# Reading the interface of a minibinder for a MarR-type protein

A tryptophan stands out on one helix of the target, an HTH marR-type domain-containing protein from Actinomycetota. Its broad ring belongs to a site that mixes hydrophobic side chains with arginines, and the starting design is a 71-residue minibinder that lays two helices across that site. All structures and binding outcomes described here are computed predictions, not measurements.

Target sequence: MSEGEETLAEAFWAVARMLRGRNKEALAPWDVTPSQFRAVATLARHGRMRLSTLAEHLRIAPRSATEVVDDLQERGLAERTPDPADRRATLVALTAKGVTLAHEVRAARQAESESLFAGLDERDRADLARILRTLRAAGPDEAGRAVPSGRGDVQPRARTGTSTP

Starting design: PKRPLTKKEVREIESLLFRYLETKLKVMRLRDEKKALGKPDPALEKALQEAEYVNEDVFFLFFAFLDRVGA

Predicted starting complex, target first:
């Protein structure tokens, strides 16, 4: 067999690693972690909100949200103010610097993604969409859910080639 | 990864990756539609923005999961 031995699962892992690397490169000029940017993006979409509401959007523990906001505030990207409707609650909002950063990072990520997929013509995109639908439908219950629930059964052969860290 | 992934974990990664790619294709299609239209359309602009937010959310869930499992 002169063909490579890459399984479909190995190919998907390679794409996942490539996408992670491209995202890291896209964020590098602003020196933000993915979780910091996630908080910034959420505040940019929804505006000022209670810290507890932000934790809910991010699906993280309240103390983790506090830590992320502390980091953002230290960097001048977010600010806390008392909630006028409940002075025991804290509102979080982006600063002007934080709004600018949110827009710049989102634009950079968009440009990077467009470059990555620019080689797919309309036929390739249609084929990929059809293939993705087929793969998602292969397990029970995934039509309305994003989570595979069947047994694909095959752990891919390690993509990084290592079963150990 | 620091340890072999379970079958459930592999499936979750696959599901999130497939969802990320699907949502990205939708974003690309809507951007092409906007470019072809060549004029403002508030409903199309809203649909594109929403698709971009969904794609962004799936992306974050995917990479948060990869970090959690040490992959």
């Amino acid at each position: 067999m002169s063909e490579g031995e890459e399984t479909l699962a190995e190919a998907f892992w390679a794409v996942a690693r490539m996408l992670r690397g491209r995202n890291k490169e896209a964020l590098a000029p602003w020196d933000v972690t993915p979780s910091q940017f996630r908080a910034v993006a959420t505040l940019a979409r929804h505006g000022r909100m209670r810290l507890s509401t932000l934790a809910e959007h991010l699906r993280i523990a309240p103390r983790s949200a506090t830590e992320v906001v502390d980091d953002l505030q230290e960097r001048g990207l977010a600010e806390r103010t008392p909630d006028p409707a409940d002075r025991r609650a804290t509102l979080v909002a982006l600063t002007a610097k934080g709004v600018t950063l949110a827009h710049e990072v989102r634009a950079a990520r968009q440009a990077e993604s467009e470059s990555l997929f620019a080689g797919l013509d309309e036929r390739d995109r249609a084929d990929l969409a059809r293939i993705l639908r087929t793969l998602r439908a292969a397990g029970p219950d995934e039509a309305g859910r994003a989570v595979p629930s069947g047994r694909g059964d095959v752990q891919p052969r390690a993509r990084t080639g290592t079963s150990t860290p | 990864p620091k340890r072999p992934l379970t079958k459930k974990e592999v499936r979750e990664i696959e599901s999130l990756l497939f969802r990320y790619l699907e949502t990205k294709l939708k974003v690309m299609r809507l951007r092409d539609e906007k470019k072809a239209l060549g004029k403002p359309d508030p409903a199309l602009e809203k649909a594109l923005q929403e698709a971009e937010y969904v794609n962004e959310d799936v992306f974050f869930l995917f990479f948060a999961f990869l970090d959690r499992v040490g992959a």

Mutations are always in the binder. Each round is made from, and compared with, the best design so far.

## Round 1

Q: What does Glu52→Ala + Phe62→Gly do?

A: The pair is predicted to impair binding and is dropped. Glu52 only grazes the target's Gln110, while Phe62 rests on its Ala16; neither replacement holds a contact, and the binder shifts. Glycine removes a ring and tends to loosen helices, making it the likelier cause, though it is not tested alone.

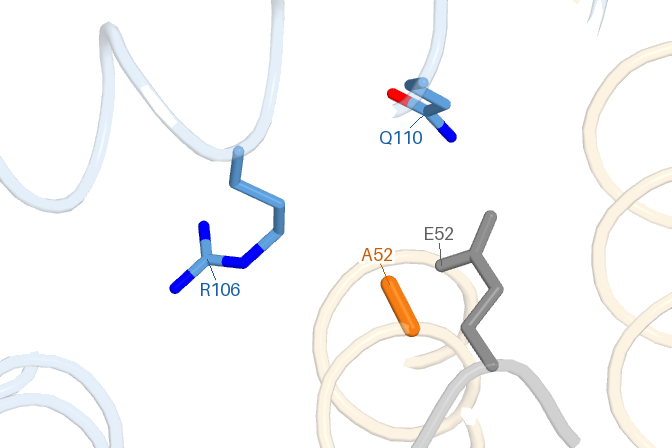
Glu52→Ala, with the old side chain in gray, the new one in orange and target residues Arg106 and Gln110 in blue. The close-ups each come from a single predicted structure, whose polar contacts are dashed; the discussion ignores those that don't recur across predictions.

## Round 2

Q: How does Met28→Gln fare?

A: Predicted affinity is about unchanged, so Met28 stays. Methionine lies against the target's Phe117 and Arg125, whereas the more polar glutamine just brushes Arg125. The binder resettles, and new hydrophobic contacts may offset the salt bridges it loses.

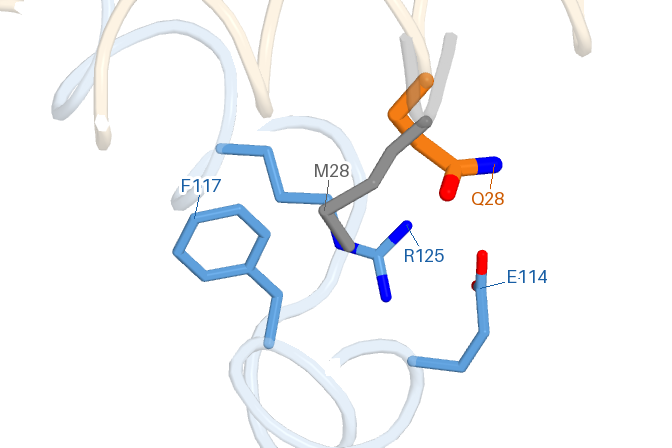
Met28→Gln beside target residues Glu114, Phe117 and Arg125.

## Round 3

Q: What follows from Glu14→Tyr + Glu56→Asp?

A: Predicted affinity rises, and both mutations are carried forward. Glu14 has no lasting partner, but tyrosine meets the target's Ala9, Phe12 and Ala143 and hydrogen-bonds to the Ala9 backbone. Glu56 forms salt bridges with the target's Arg45, Arg106 and Arg109; in the shifted pose, the shorter aspartate keeps only Arg109. Covering nonpolar surface with tyrosine plausibly helps, but this round cannot separate the mutations.

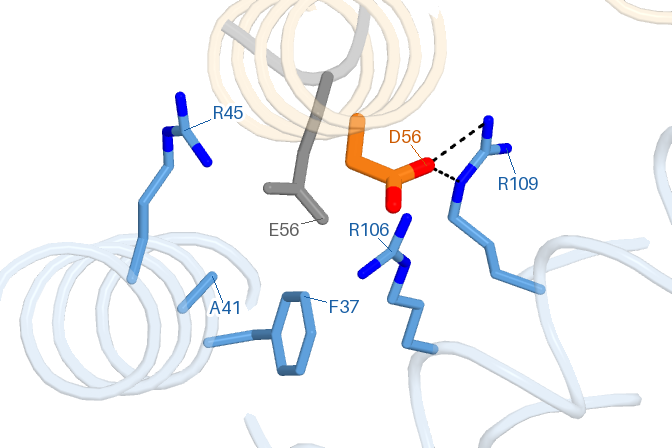
Glu56→Asp among target residues Arg45, Arg106 and Arg109.

## Round 4

Q: What is the effect of Tyr53→Phe?

A: The variant is level by the score, and Tyr53 remains. Both rings sit against the target's Ala41, Thr42 and Arg45. Only tyrosine hydrogen-bonds to Thr42, so that bond appears to add little.

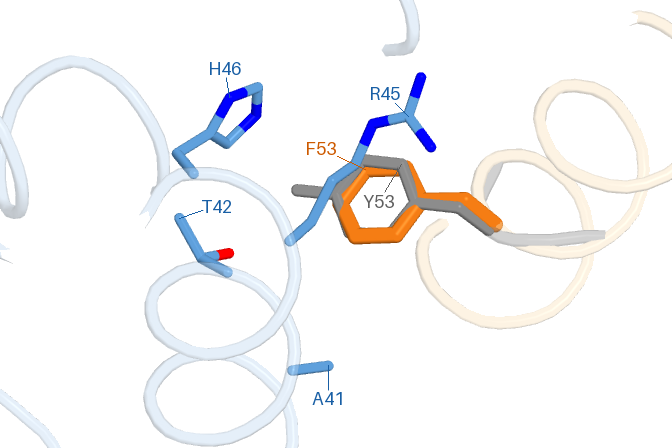
Tyr53→Phe near target residues Ala41, Thr42 and Arg45.

## Round 5

Q: How does Pro4→Lys + Asp56→Glu compare?

A: Expected binding is much the same, and neither is kept. Loop position 4 has no stable target contact either way. Glu56 retains the bridge to the target's Arg109 and reaches its Arg106 and Phe37, but the binder's Tyr53 loses contacts, perhaps cancelling the gain.

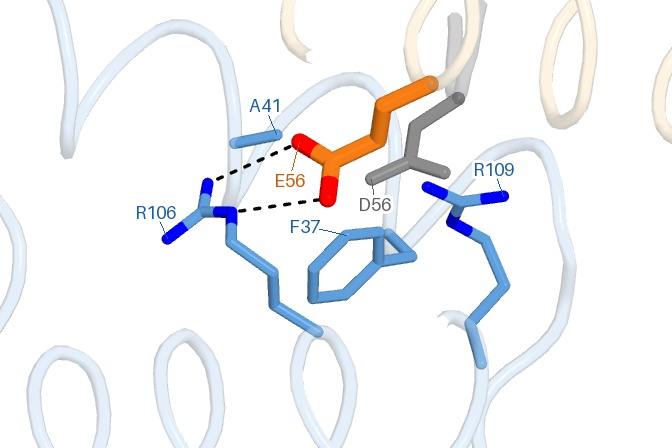
Asp56→Glu with target residues Phe37, Arg106 and Arg109.

## Round 6

Q: What happens with Tyr14→Arg + Leu25→Met?

A: This is expected to be a weaker binder and is set aside. Arginine loses all of Tyr14's contacts, including the backbone hydrogen bond. Farther along the first helix, Met25 keeps the target's Leu128 but trades Arg125 and Ala129 for Phe117. The result fits a useful role for tyrosine, although methionine may share the blame.

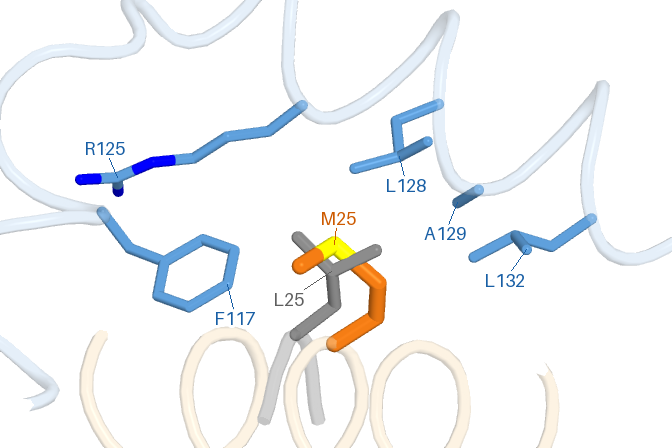
Leu25→Met amid target residues Phe117, Arg125, Leu128 and Ala129.

## Round 7

Q: What does Ile13→Phe do?

A: It is predicted to improve binding and joins the best design so far. Isoleucine touches only the target's Trp13, while phenylalanine spans Phe12, Trp13 and Ala16. The larger ring probably covers this aromatic patch more fully, even though the binder's neighbouring Tyr14 gives up some contacts.

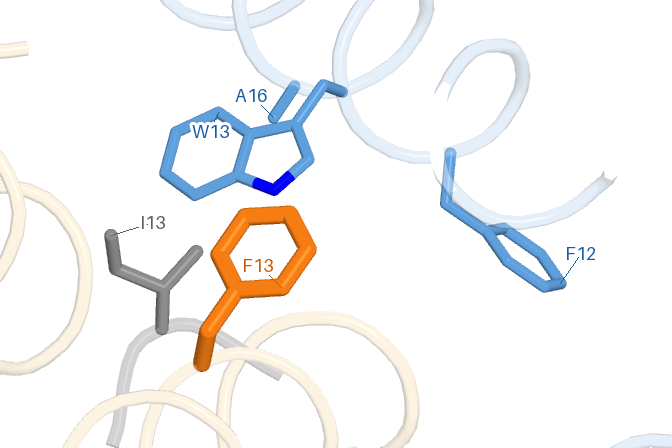
Ile13→Phe beside target residues Phe12, Trp13 and Ala16.

## Round 8

Q: How does Leu21→Arg + Phe60→Tyr fare?

A: Predicted affinity falls sharply, and both are discarded. Leu21 nestles against the target's Phe117 and Leu132; arginine leaves them for Ala129. Tyr60 keeps the target's Phe37 and Arg38, loses Ala41 and adds contacts including a hydrogen bond to Asn23. The binder moves, and its Phe13 and Phe18 lose hydrophobic partners. Putting a charge on a nonpolar patch is the likelier problem.

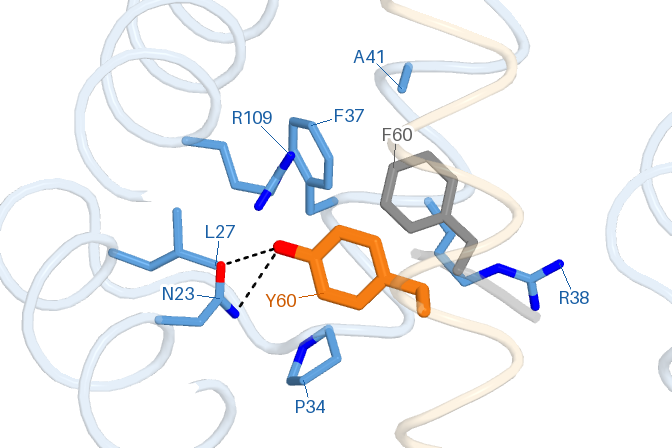
Phe60→Tyr with target residues Asn23, Phe37, Arg38 and Ala41.

## Round 9

Q: What comes of Phe18→Tyr + Phe62→Leu?

A: Predicted binding hardly moves, so neither is adopted. Tyr18 meets the same target residues as phenylalanine: Phe12, Leu132, Leu135 and Arg136. Leu62 lets go of the target's Ala16 at no evident cost, suggesting that losing this contact does not by itself explain round 1.

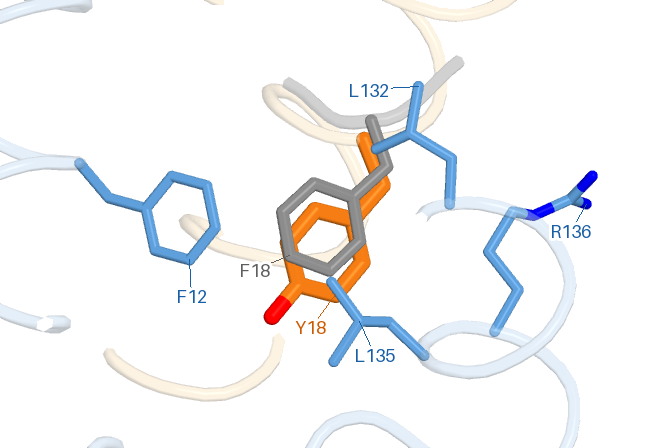
Phe18→Tyr among target residues Phe12, Leu132, Leu135 and Arg136.

## Round 10

Q: What is the effect of Asp56→Glu + Phe59→Ser?

A: The pair is superior by the score, and both are kept. Phe59 leans on the target's Asn23 and Arg109, whereas the small, polar serine hydrogen-bonds to Arg109. Position 56 keeps its bridge to the target's Arg106 and swaps Arg109 for Arg45. As the pose adjusts, the binder's Phe63 and Leu66 gain nonpolar contacts. Glu56 brings no clear gain in round 5, so serine or the combination may be responsible.

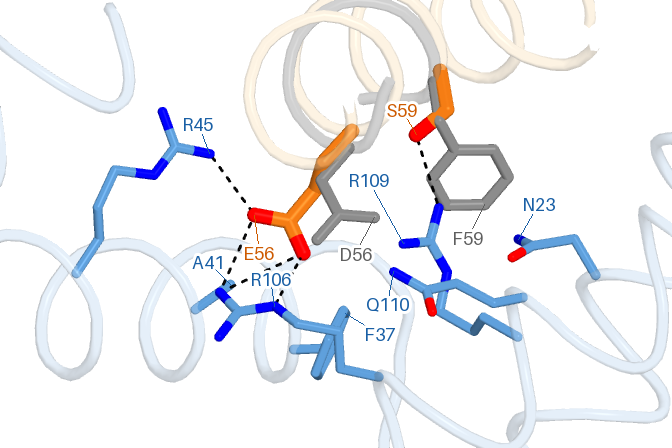
Asp56→Glu + Phe59→Ser near target residues Asn23, Arg45, Arg106 and Arg109.

## Round 11

Q: How does Phe13→Val + Tyr53→Ala compare?

A: It is inferior by the score and goes no further. Valine holds the target's Trp13 but loses Phe12 and Ala16, while Ala53 still touches its Arg45 in a shifted pose. This mirrors round 7 and suggests that position 13 needs reach, though removing the Tyr53 ring may also cost something.

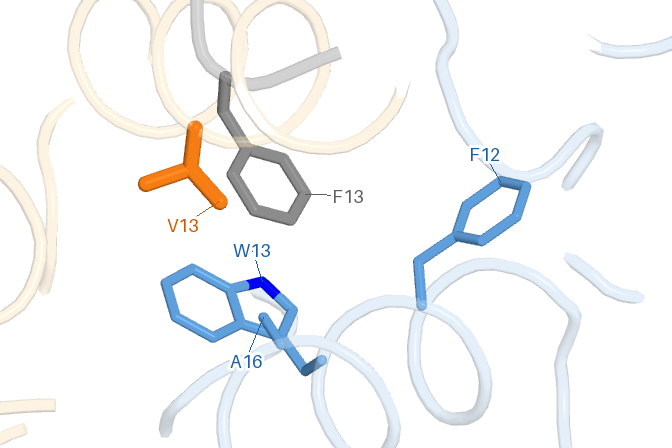
Phe13→Val beside target residues Phe12, Trp13 and Ala16.

## Round 12

Q: What happens with Glu52→Ser?

A: Predicted affinity holds steady, and Glu52 stays. Glutamate now lies against the target's Gln110, which the shorter serine scarcely reaches. That contact seems dispensable.

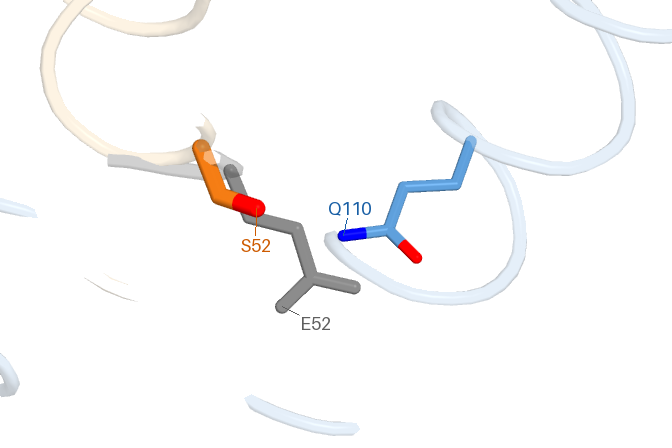
Glu52→Ser next to target residue Gln110.

## Round 13

Q: What does Val54→Ala do?

A: The designs roughly tie by the score, so Val54 is retained. Neither side chain engages the target from this second-helix position, which probably explains the indifference.

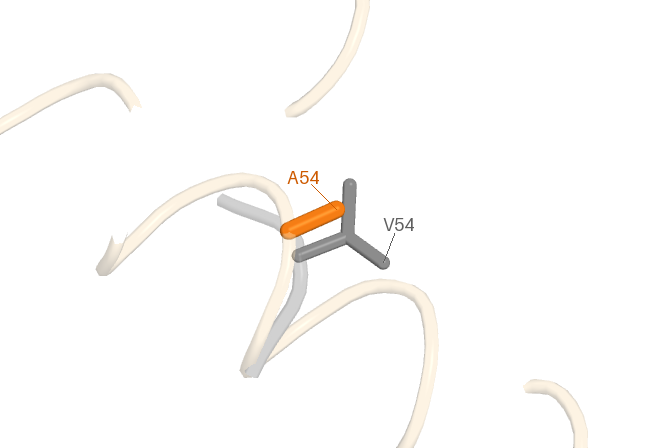
Val54→Ala, with no target residue near enough to draw.

## Round 14

Q: What follows from Glu56→Val + Phe60→Tyr?

A: Binding is predicted to stay similar, and neither is taken up. Valine exchanges salt bridges with the target's Arg45 and Arg106 for nonpolar contact with Phe37 and Ala41. The binder shifts, and Tyr60 leaves those two residues for the target's Pro34 and Ser35, still touching Arg38. Hydrophobic contact may substitute for charge pairing here, and the tolerance of Tyr60 points further toward Arg21 as the trouble in round 8.

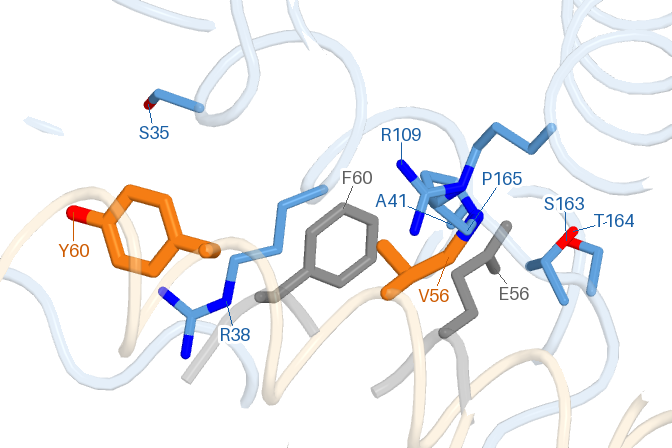
Glu56→Val + Phe60→Tyr with target residues Ser35, Arg38, Ala41 and Arg109.

## Round 15

Q: How does Leu17→Phe + Asp57→Glu fare?

A: Modelled affinity is little altered, so the best design so far stands. Phe17 keeps leucine's contact with the target's Phe12 and adds Val15 and Ala16. The salt bridge from position 57 moves from the target's Arg45 to Arg38. The contacts do not explain why the wider coverage brings no gain.

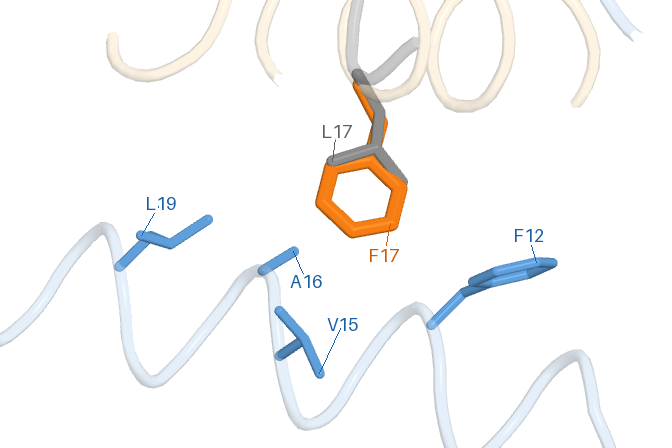
Leu17→Phe among target residues Phe12, Val15, Ala16 and Leu19.

## Round 16

Q: What comes of Leu5→Ile + Arg19→Phe?

A: This is expected to be a comparable binder, and neither mutation is kept. Both side chains at loop position 5 touch the target's Trp13. Arg19 sits near the target's like-charged Arg136, while phenylalanine rests against it, so any repulsion removed seems minor.

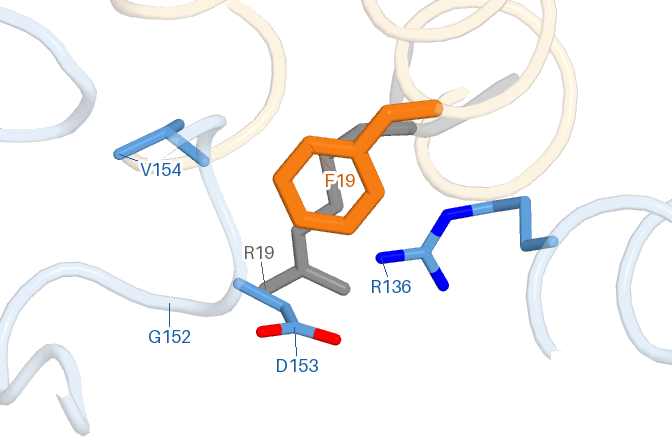
Arg19→Phe beside target residue Arg136.

## The resulting design

The overall best comes from round 10 and is far superior to the start by the score, with a confidently predicted interface. It carries Ile13→Phe + Glu14→Tyr + Phe59→Ser, and position 56 is back to glutamate.

Final sequence: PKRPLTKKEVREFYSLLFRYLETKLKVMRLRDEKKALGKPDPALEKALQEAEYVNEDVSFLFFAFLDRVGA

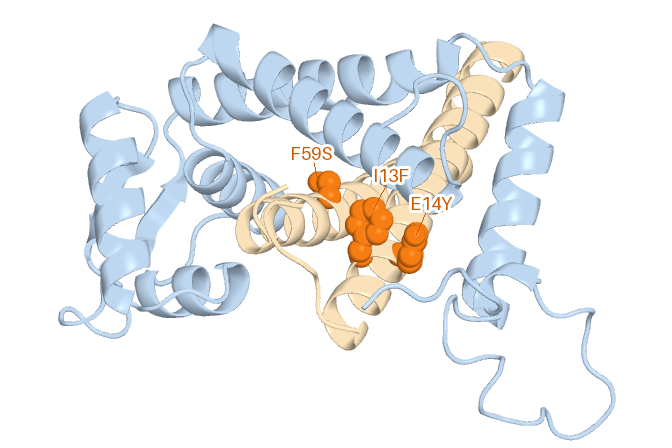
The whole final complex, with the target in pale blue, the binder in pale orange and side chains that differ from the start as orange spheres.

## What this target wants

On the binder's first helix, the predictions favor aromatic rings at positions 13 and 14, facing the patch around the target's Phe12 and Trp13. The binder's Phe13 has the clearest support, because it is tested alone. A ring at 18 and leucine at 21 continue this hydrophobic face toward the target's Leu132 and Phe117.

On the second helix, the predictions favor serine at 59 together with glutamate at 56, facing the target's Arg45, Arg106 and Arg109, although valine at 56 is tolerated alongside tyrosine at 60. Rings at 60 and 63 cover the target's Phe37 and Leu19 in the final model.

The predictions argue against smaller branched side chains at 13, arginine at 14 or 21, and glycine at 62, though the arginine and glycine warnings rest on paired mutations.